# Mutating a minibinder against UDP-N-acetylglucosamine kinase

A phenylalanine on one helix of UDP-N-acetylglucosamine kinase stood out at this binding site, with side chains from both the first and third helices of a 77-residue minibinder gathered around its ring.

Target sequence: MNKIYFISGVNGVGKTSIMPHLKVVLPVRKFEIHDFDERGVPGNADGRWRISETKYWVEEGIKLAQENKSLIICGFVKPADFQELLSNKDIKIVLIFLDARPEVIRQRLTGRYSKDGYFNESQTVIGKPITVFIDGNIYISGQMKRVFEDLNSPIIDTSDLTPEEVAKKVIEFI

Starting binder: MEERLDIEEVDFLFDVWFVAQNSRGKKSSAKEVKKKIKELLSEKPLSKEEKEKFRPFLISILQYFEGSDAEELEELQ

Predicted structure:
């Protein structure tokens, strides 16, 4: 049965880095693998944009299922963005959540932002740099993990895994 | 003690987070960010309990964009 797989998680858990490894293992005749954000994220994107983009990818997966293909989307989605689509009987939607320990998320994002120069990009209120966004990312990750658990979605702890190892874990659910 | 948020609360906080995260990447003005966050808050006025749960998170985000943002968040009760 052809399905749509959304591989979700906050920044710092490895969503995009697994895509090359999935493409090596999964047959191109049976799978298409896309980044949720590949069509571009508008500067004014908000929750309505997220609902619309989620619907776009669900509709693409339905079209691909008619061609005997499954769709894999790597990128953050949350259950509320699907509205009634999660109960659509024309296609099965599988949500997978990538998790990491707070200290691992912090380490990964700190390294990313240091390489990108963000640590000196903005100082808005007395020594409150980009780490505010790292803290928020960690907080949101913890709360969203519980949401996915309540839906009985697979949770994959990426903390001690390479991107290739994460991809292998993801494939166990495909 | 970290309080567990329900699915609607998490969805709302993520939508605020997403607007803030996207605005930082696009270097939007503090005025534009505050406007969008006020719009989200007007759709779901904070209860007393939600104010206590959400306030540190929201204040931290607004302080990143400019110091006056913390005072405006207090007005969004």
């Amino acid at each position: 049965m052809n399905k749509i797989y959304f591989i979700s998680g906050v920044n710092g858990v490895g969503k995009t880095s697994i895509m090359p490894h999935l493409k090596v293992v999964l047959p191109v005749r049976k799978f298409e693998i896309h980044d949720f954000d590949e069509r571009g994220v508008p500067g004014n994107a908000d929750g309505r944009w997220r609902i619309s983009e989620t619907k776009y990818w669900v509709e693409e997966g339905i079209k691909l299922a008619q061609e005997n293909k499954s769709l894999i989307i790597c990128g953050f989605v949350k259950p509320a963005d699907f509205q009634e689509l999660l109960s659509n009987k024309d296609i099965k939607i599988v949500l997978i959540f990538l998790d990491a320990r707070p200290e691992v998320i912090r380490q990964r994002l700190t390294g990313r932002y240091s390489k990108d120069g963000y640590f000196n990009e903005s100082q808005t209120v007395i020594g409150k740099p980009i780490t505010v966004f790292i803290d928020g990312n960690i907080y949101i990750s913890g709360q969203m993990k519980r949401v996915f658990e309540d839906l009985n979605s697979p949770i994959i702890d990426t903390s001690d895994l390479t991107p290739e190892e994460v991809a292998k874990k993801v494939i166990e659910f495909i | 003690m970290e309080e567990r948020l329900d699915i609607e609360e998490v969805d709302f906080l993520f939508d605020v987070w997403f607007v803030a995260q996207n605005s930082r990447g696009k270097k939007s003005s503090a005025k534009e960010v505050k406007k969008k966050i006020k719009e989200l808050l007007s759709e779901k006025p904070l209860s007393k309990e939600e104010k206590e749960k959400f306030r540190p998170f929201l204040i931290s985000i607004l302080q990143y964009f400019e110091g006056s943002d913390a005072e405006e968040l207090e007005e969004l009760q």

That residue was the target's Phe133. The binder's first helix also ran past the target's Ile140, Met144, Lys78 and Arg50. Each design below added mutations to the binder of the best design so far, initially the starting sequence. All structures and binding effects here were predicted by computer, and none was measured.

## 1. Val10→Lys and Lys27→Tyr

Val10, on helix 1, rested against the target's Gln143, Met144 and Val147, while Lys27, in a loop, had no lasting contact. The design ranked far worse and was dropped. It yielded no reliable bound structure. A charge forced into valine's largely nonpolar setting was the likelier cause, though the two mutations were not separated.

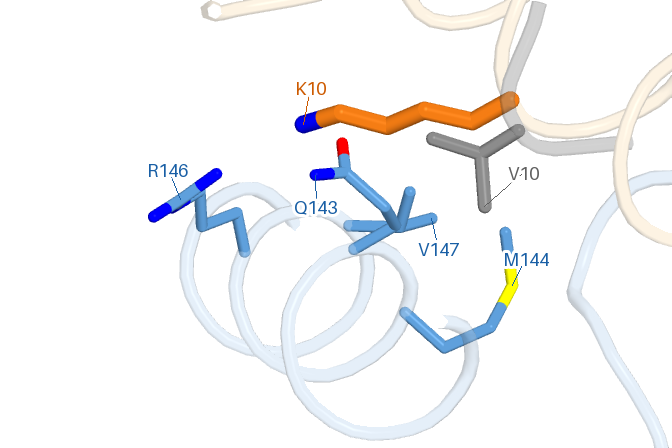
Val10→Lys near target Gln143, Met144, Arg146 and Val147, with the old side chain gray, the new one orange and target residues blue. Dashes in these pictures mark polar contacts in a single prediction; a bond that most other predictions lack is treated as absent in the text.

## 2. Gln63→His and Glu66→His

On helix 3, Gln63 grazed the target's Lys128, and Glu66 its Thr124 and Val125. Predicted affinity hardly moved, so the starting binder stayed. His63 settled against Lys128, His66 found no regular partner, and binder Arg24 reached target Tyr113. These peripheral positions seemed to contribute little.

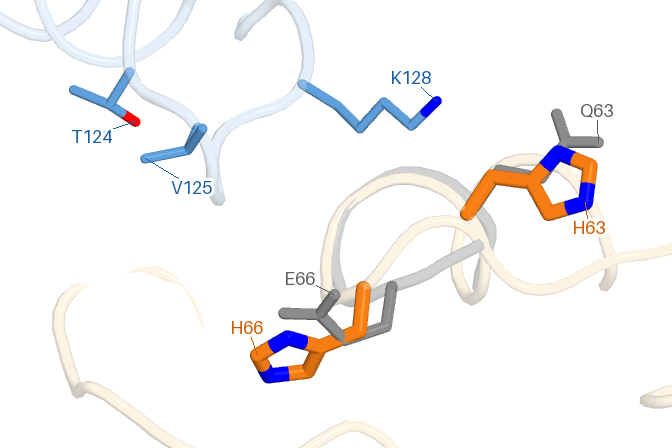
Gln63→His and Glu66→His beside target Thr124, Val125 and Lys128.

## 3. Glu2→Gln and Asp11→Leu

Glu2, in the N-terminal loop, brushed the target's Tyr139, Gln143 and Arg146. Asp11, on helix 1, formed a salt bridge with target Lys78 and touched Ala80, close to the like-charged Asp81. The pair ranked much worse and was discarded. The binder could not be placed with confidence. Leucine cannot pair with lysine's charge, and that loss probably outweighed any relief from repulsion.

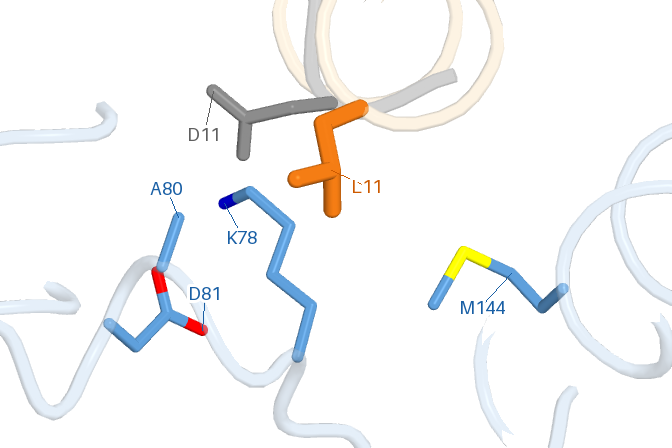
Asp11→Leu among target Lys78, Ala80, Asp81 and Met144.

## 4. Phe14→Tyr and Tyr64→Gly

Phe14, on helix 1, nestled among the target's Arg50, Phe76, Lys78, Ile140 and Met144. Tyr64, on helix 3, covered target Pro129, Ile130 and Phe133. The ranking was essentially unchanged, and neither mutation was kept. Tyr14 retained all of phenylalanine's partners, suggesting room for a hydroxyl. Gly64 only skimmed Pro129 and Phe133, and binder Ala20 left Phe133. The contacts did not explain why losing a whole ring cost so little.

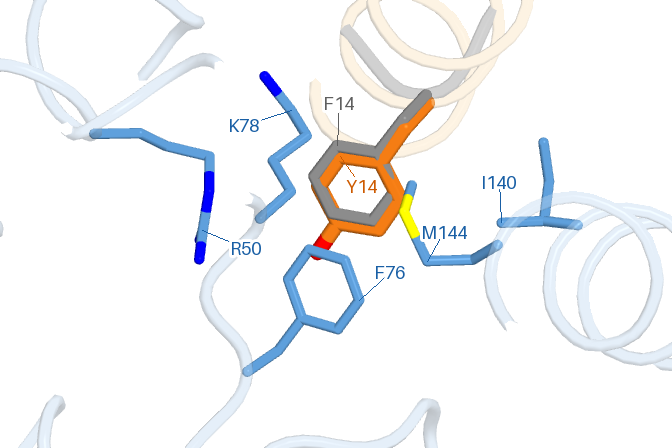
Phe14→Tyr among target Arg50, Phe76, Lys78, Ile140 and Met144.

## 5. Ala20→Tyr and Glu43→Gln

Ala20, on helix 1, sat against the target's Phe133, and Glu43, on helix 2, lightly touched its Arg48. The modelled interaction got weaker, and the design was set aside. Tyr20 lay against target Lys128 and Val132 instead, while Gln43 had no stable contact. Binder Arg24 and Tyr64 both lost target Ile130, and Phe57 lost Ile140, as though the larger ring had pushed the surfaces apart.

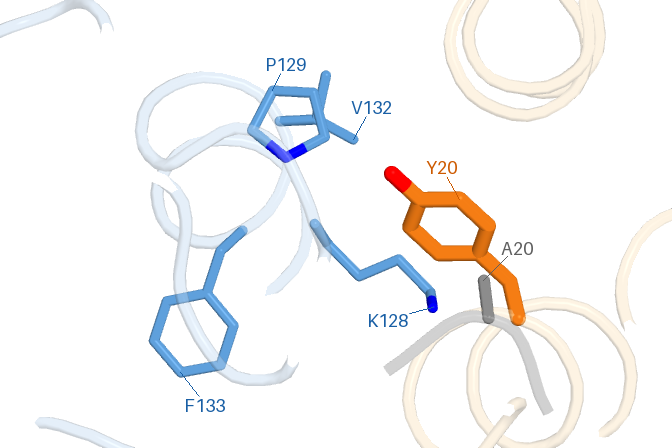
Ala20→Tyr with target Lys128, Pro129, Val132 and Phe133.

## 6. Glu3→Leu and Phe65→Arg

Glu3, in the N-terminal loop, made a backbone hydrogen bond to the target's Gln143, and Phe65, on helix 3, leaned on its Phe133. Predicted affinity decreased, so both mutations were rejected. Leu3 merely brushed Gln143, Arg65 grazed target Ile126, and binder Ala20 slipped off Phe133. Losing either the hydrogen bond or the aromatic packing could have been responsible.

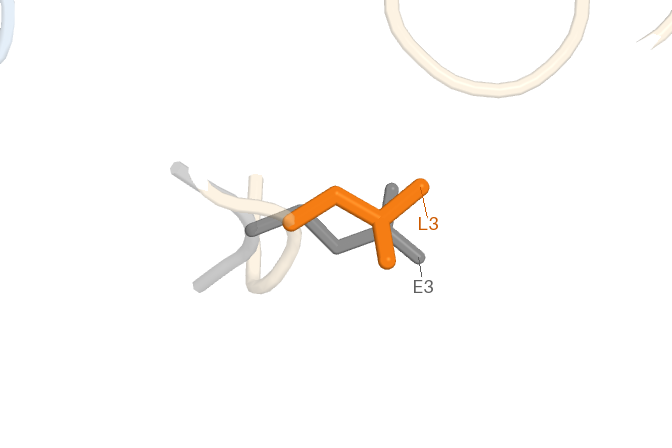
Glu3→Leu, with no target residue near enough to be drawn.

## 7. Leu13→Pro and Phe18→Tyr

On helix 1, Leu13 touched the target's Tyr139, and Phe18 lay across its Ala45, Asp46, Trp49 and Arg50. This design ranked far below the starting binder and went no further. No dependable complex emerged. Proline lacks the backbone NH that a helix needs and may have distorted the main binding helix, obscuring any effect of Tyr18.

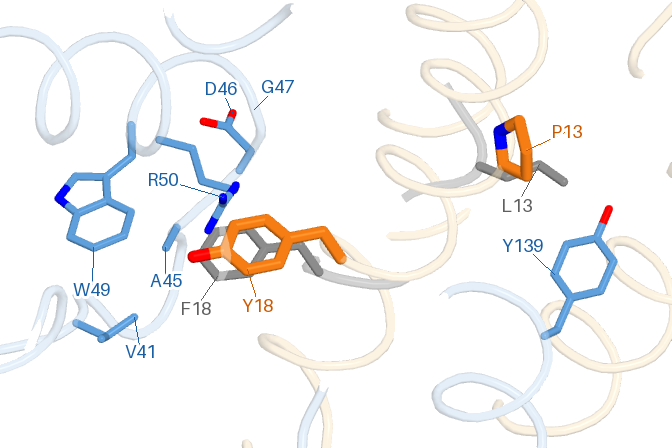
Phe18→Tyr and Leu13→Pro with target Ala45, Asp46, Trp49, Arg50 and Tyr139.

## 8. Glu2→Asp and Arg4→Ala

In the N-terminal loop, Glu2 skimmed the target's Tyr139, Gln143 and Arg146, while Arg4 lay along Arg146 and formed a salt bridge with Asp150. The design ranked about level and was not adopted. Asp2 made no persistent contact, Ala4 still touched Arg146, and binder Phe14 lost target Ile140. The missing salt bridge appeared dispensable, perhaps because water competes well for charges at an interface's edge.

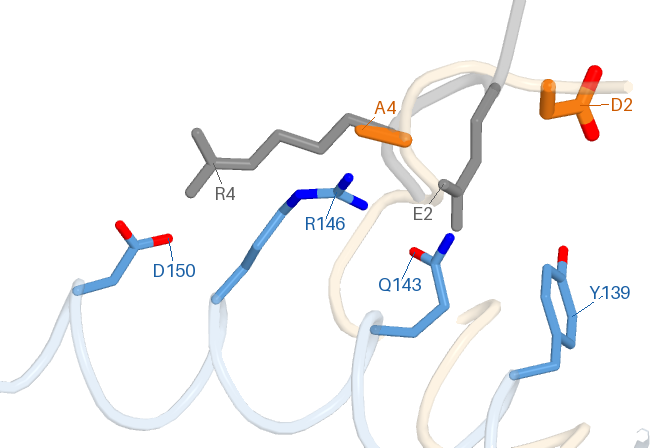
Arg4→Ala and Glu2→Asp near target Tyr139, Gln143, Arg146 and Asp150.

## 9. Arg4→Asn and Asn22→Leu

Arg4 engaged the target's Arg146 and Asp150, and Asn22, on helix 1, lightly met its loop from Val41 to Ala45. Predicted affinity held steady, leaving the starting binder in place. Asn4 hydrogen-bonded to Arg146, Leu22 packed against Val41 and Ala45, and binder Phe14 again lost target Ile140. The new contacts may simply have offset those given up.

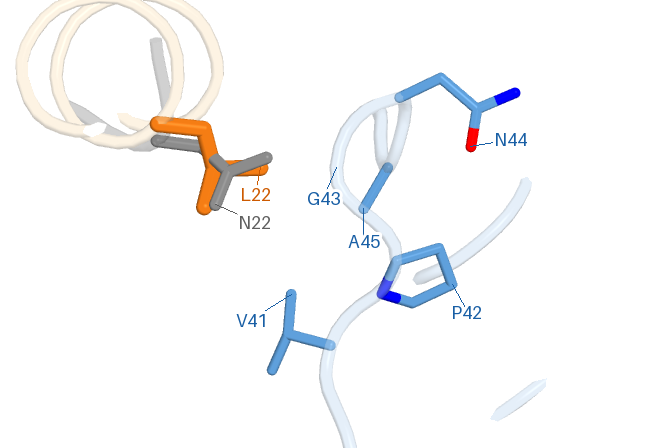
Asn22→Leu beside the target loop from Val41 to Ala45.

## 10. Phe18→Gln and Arg24→Ile

Phe18 covered the target's Ala45, Asp46, Trp49 and Arg50, and Arg24, farther along helix 1, lay on its Ile130 and Phe133. The result ranked worse and was not kept. Gln18 offered only a hydrogen bond to Arg50, and neighboring Val19 lost target Asp46. Ile24 retained arginine's partners and added target Tyr118. A single polar bond was probably a poor substitute for the ring's broad packing.

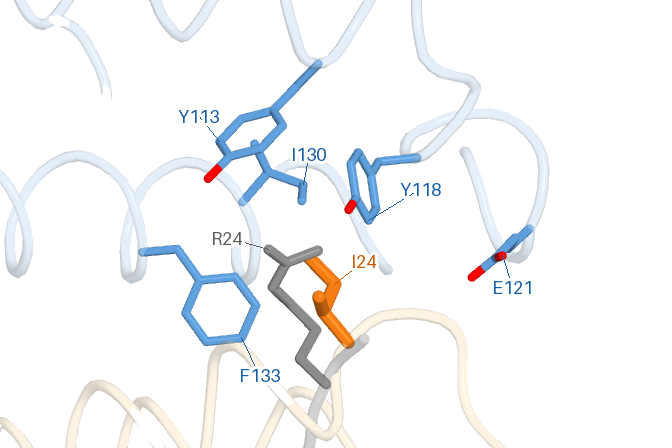
Arg24→Ile near target Tyr113, Tyr118, Ile130 and Phe133.

## 11. Ala20→Gln and Phe57→Leu

Ala20 faced the target's Phe133, while Phe57, on helix 3, contacted its Gly136, Tyr139 and Ile140. The ranking fell sharply, and the pair was abandoned. The predicted binding position was too uncertain to read. Glutamine, like tyrosine earlier, may have been too large for position 20, although the smaller side chain at 57 could also have mattered.

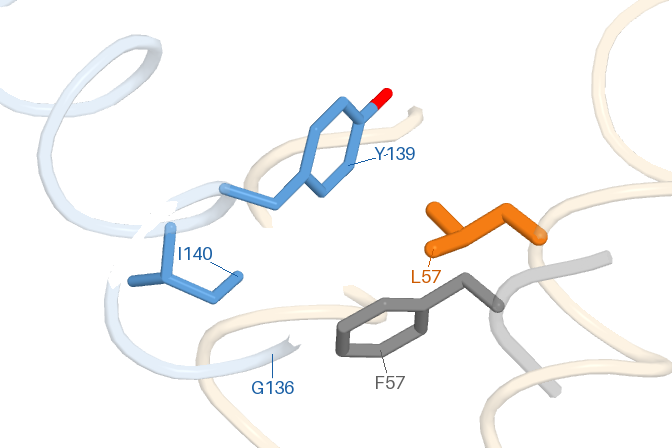
Phe57→Leu, laid onto the earlier design's pose, with target Gly136, Tyr139 and Ile140.

## 12. Gln21→Asp and Phe57→Leu

Gln21, on helix 1, touched the target's Phe133, and Phe57 spanned its Gly136, Tyr139 and Ile140. The modelled interaction was about as strong as before, so nothing was carried forward. Asp21 stayed on Phe133, Leu57 kept only Gly136, and binder Arg24 gained target Tyr113. Since Leu57 was tolerated here, Ala20→Gln became the likelier cause of the previous result.

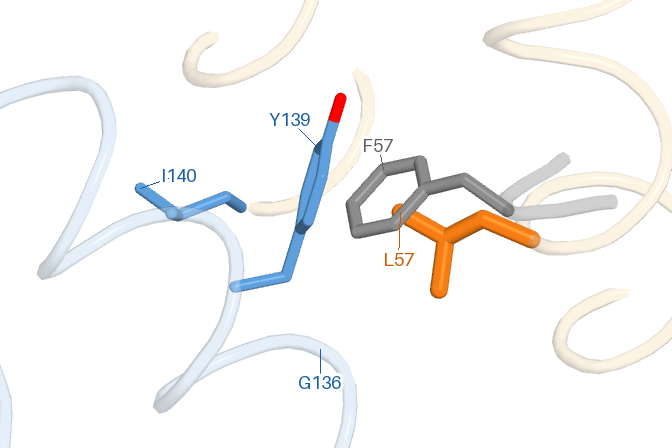
Phe57→Leu facing target Gly136, Tyr139 and Ile140.

## 13. Phe14→Trp and Arg24→Phe

Phe14 occupied the space between the target's Arg50, Phe76, Lys78, Ile140 and Met144, and Arg24 met its Ile130 and Phe133. Predicted affinity decreased, and the starting binder remained the best design so far. Trp14 lost Arg50 and Phe76, while Phe24 traded Ile130 for target Ser122 and Ile126. Binder Glu3 also lost its hydrogen bond to target Gln143. The double ring may have been too big where tyrosine had fitted, though Phe24 could share the blame.

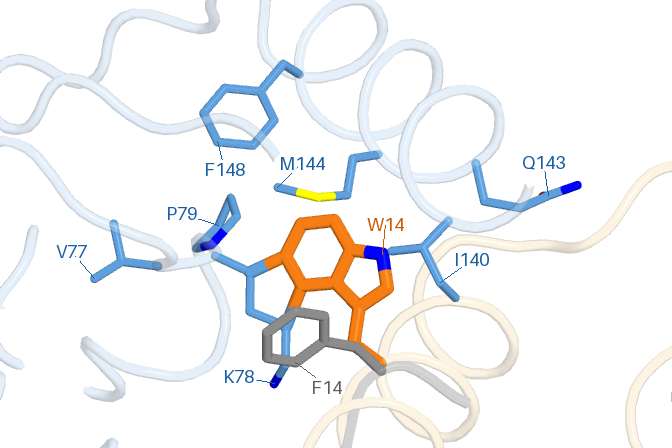
Phe14→Trp near target Lys78, Ile140, Met144 and Phe148.

## 14. Val19→Ile and Lys27→Gly

Val19, on helix 1, rested on the target's Asp46, whereas the loop residue Lys27 had no regular partner. The design ranked better and became the best design so far. Ile19 still met Asp46, Gly27 stayed clear of the target, and binder Tyr64 gained target Lys128. These contacts explained little. Isoleucine's extra carbon may have improved the fit, or glycine may have eased the turn after the helix.

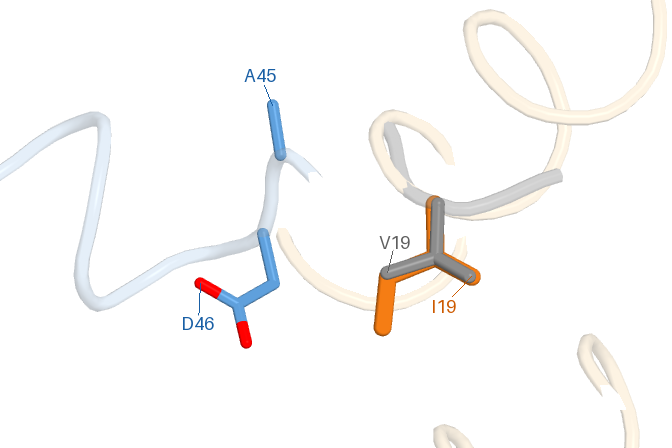
Val19→Ile beside target Ala45 and Asp46.

## 15. Phe18→Arg and Arg24→Lys

In the design carrying Ile19 and Gly27, Phe18 lay over the target's Ala45, Asp46, Trp49 and Arg50. Arg24 hydrogen-bonded to target Tyr113 and touched Ile130 and Phe133. The pair ranked far worse and was discarded. No trustworthy bound arrangement was found. Arg18 would have replaced a nonpolar ring with a positive charge beside Arg50, and the shorter Lys24 may have missed Tyr113.

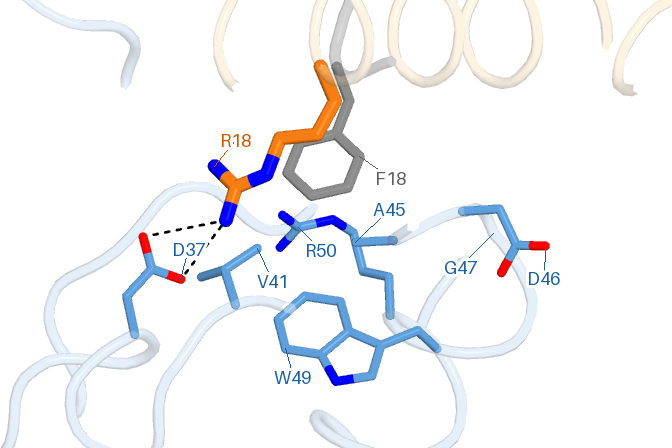
Phe18→Arg among target Ala45, Asp46, Trp49 and Arg50.

## 16. Glu2→Ser and Lys36→Leu

Glu2 only grazed the target's Arg146. Lys36, on helix 2, lay against target Asn44 and hydrogen-bonded to its backbone. The modelled interaction got stronger, and both mutations joined Ile19 and Gly27 in the best design so far. Ser2 had no lasting contact, and Leu36 stayed on Asn44 without the hydrogen bond. Binder Glu39 gained a salt bridge to target Arg48, despite nearing the like-charged Asp46, while Phe57 lost Ile140. Helix 2 may have settled more favorably, but neither mutation was tested alone.

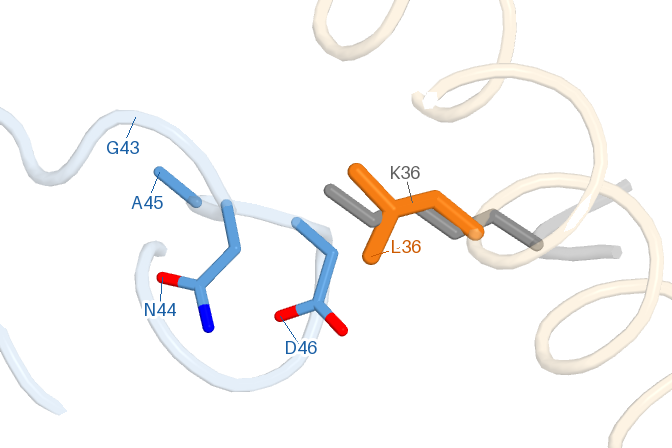
Lys36→Leu beside target Gly43, Asn44, Ala45 and Asp46.

## 17. Leu13→Phe and Ser28→Leu

Leu13, on helix 1, now just brushed the target's Tyr139 and Ile140, and the loop residue Ser28 skimmed its Gly43. The design ranked worse than its parent and was dropped. Phe13 pressed against Tyr139 and Ile140, and Leu28 against Gly43 and Asn44, but binder Arg24 no longer packed against target Tyr113. The added bulk may have shifted the binder at the expense of its existing fit.

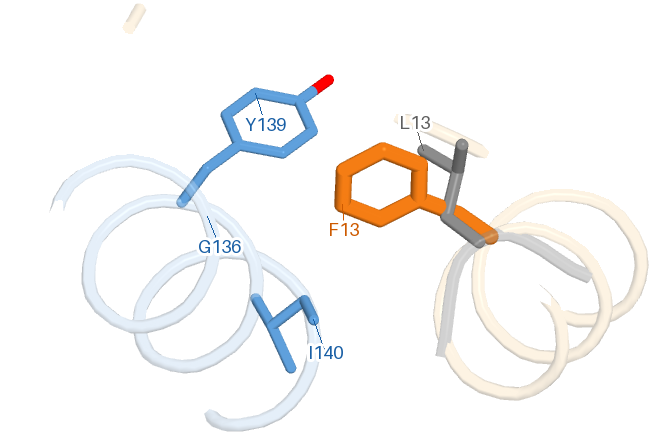
Leu13→Phe near target Gly136, Tyr139 and Ile140.

## 18. Arg24→Leu and Gly25→Lys

Near the end of helix 1, Arg24 touched the target's Tyr113, Ile130 and Phe133 and hydrogen-bonded to Tyr118, while Gly25 had no steady partner. Predicted affinity went down, and the mutations were not kept. Leu24 met target Phe119, Thr124 and Phe133 and formed a backbone hydrogen bond with Asn120. Lys25 lay on Tyr118 and Phe119. However, binder Gln21 left Phe133, Ser60 left target Val132, and binder Lys44 approached the like-charged target Lys78. The rearranged contacts apparently did not make up for those lost.

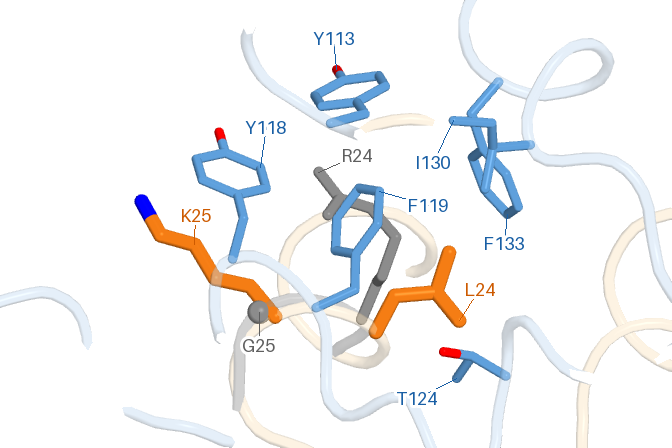
Arg24→Leu and Gly25→Lys with target Tyr113, Tyr118, Phe119, Thr124, Ile130 and Phe133.

## What the predictions favor at this site

Design 16 was the best overall, carrying Glu2→Ser, Val19→Ile, Lys27→Gly and Lys36→Leu. It ranked far better than the starting binder, with a confidently predicted interface.

Final binder: MSERLDIEEVDFLFDVWFIAQNSRGKGSSAKEVKKLIKELLSEKPLSKEEKEKFRPFLISILQYFEGSDAEELEELQ

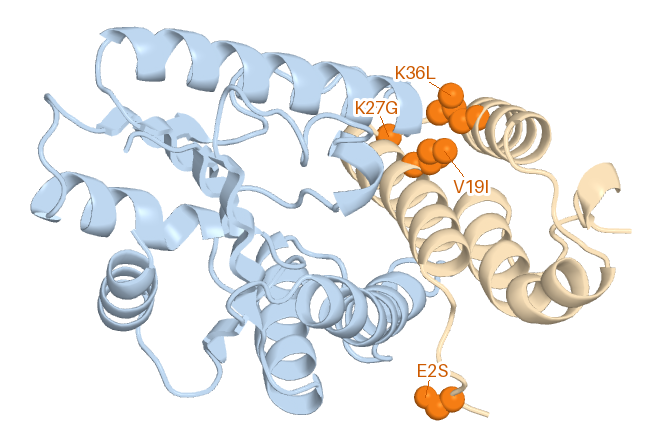
The whole final complex, with the target pale blue, the binder pale orange and side chains that differ from the start shown as orange spheres.

Every mutation was tested in a pair, so the roles of single positions remain inferences. The predictions favored a binder anchored by helix 1, with nonpolar Val10 against the target's Met144 and Val147, and acidic Asp11 and Asp15 beside its Lys78. Position 14 suited phenylalanine or tyrosine between target Arg50, Phe76 and Met144, and position 18 suited phenylalanine over Trp49 and Arg50. Around target Phe133, the favored arrangement was a small Ala20, an aromatic Phe65 and a long Arg24 able to reach the nearby tyrosines.

The gains came at the margins, with Ile19 and Leu36 against the target's Asn44–Asp46 loop and small residues at binder positions 2 and 27. Binder positions 4, 57 and 64 tolerated smaller side chains. The predictions argued against proline within helix 1, a charge at 10 or 18, loss of the acid at 11, tryptophan at 14, larger residues at 20, and replacement of Arg24.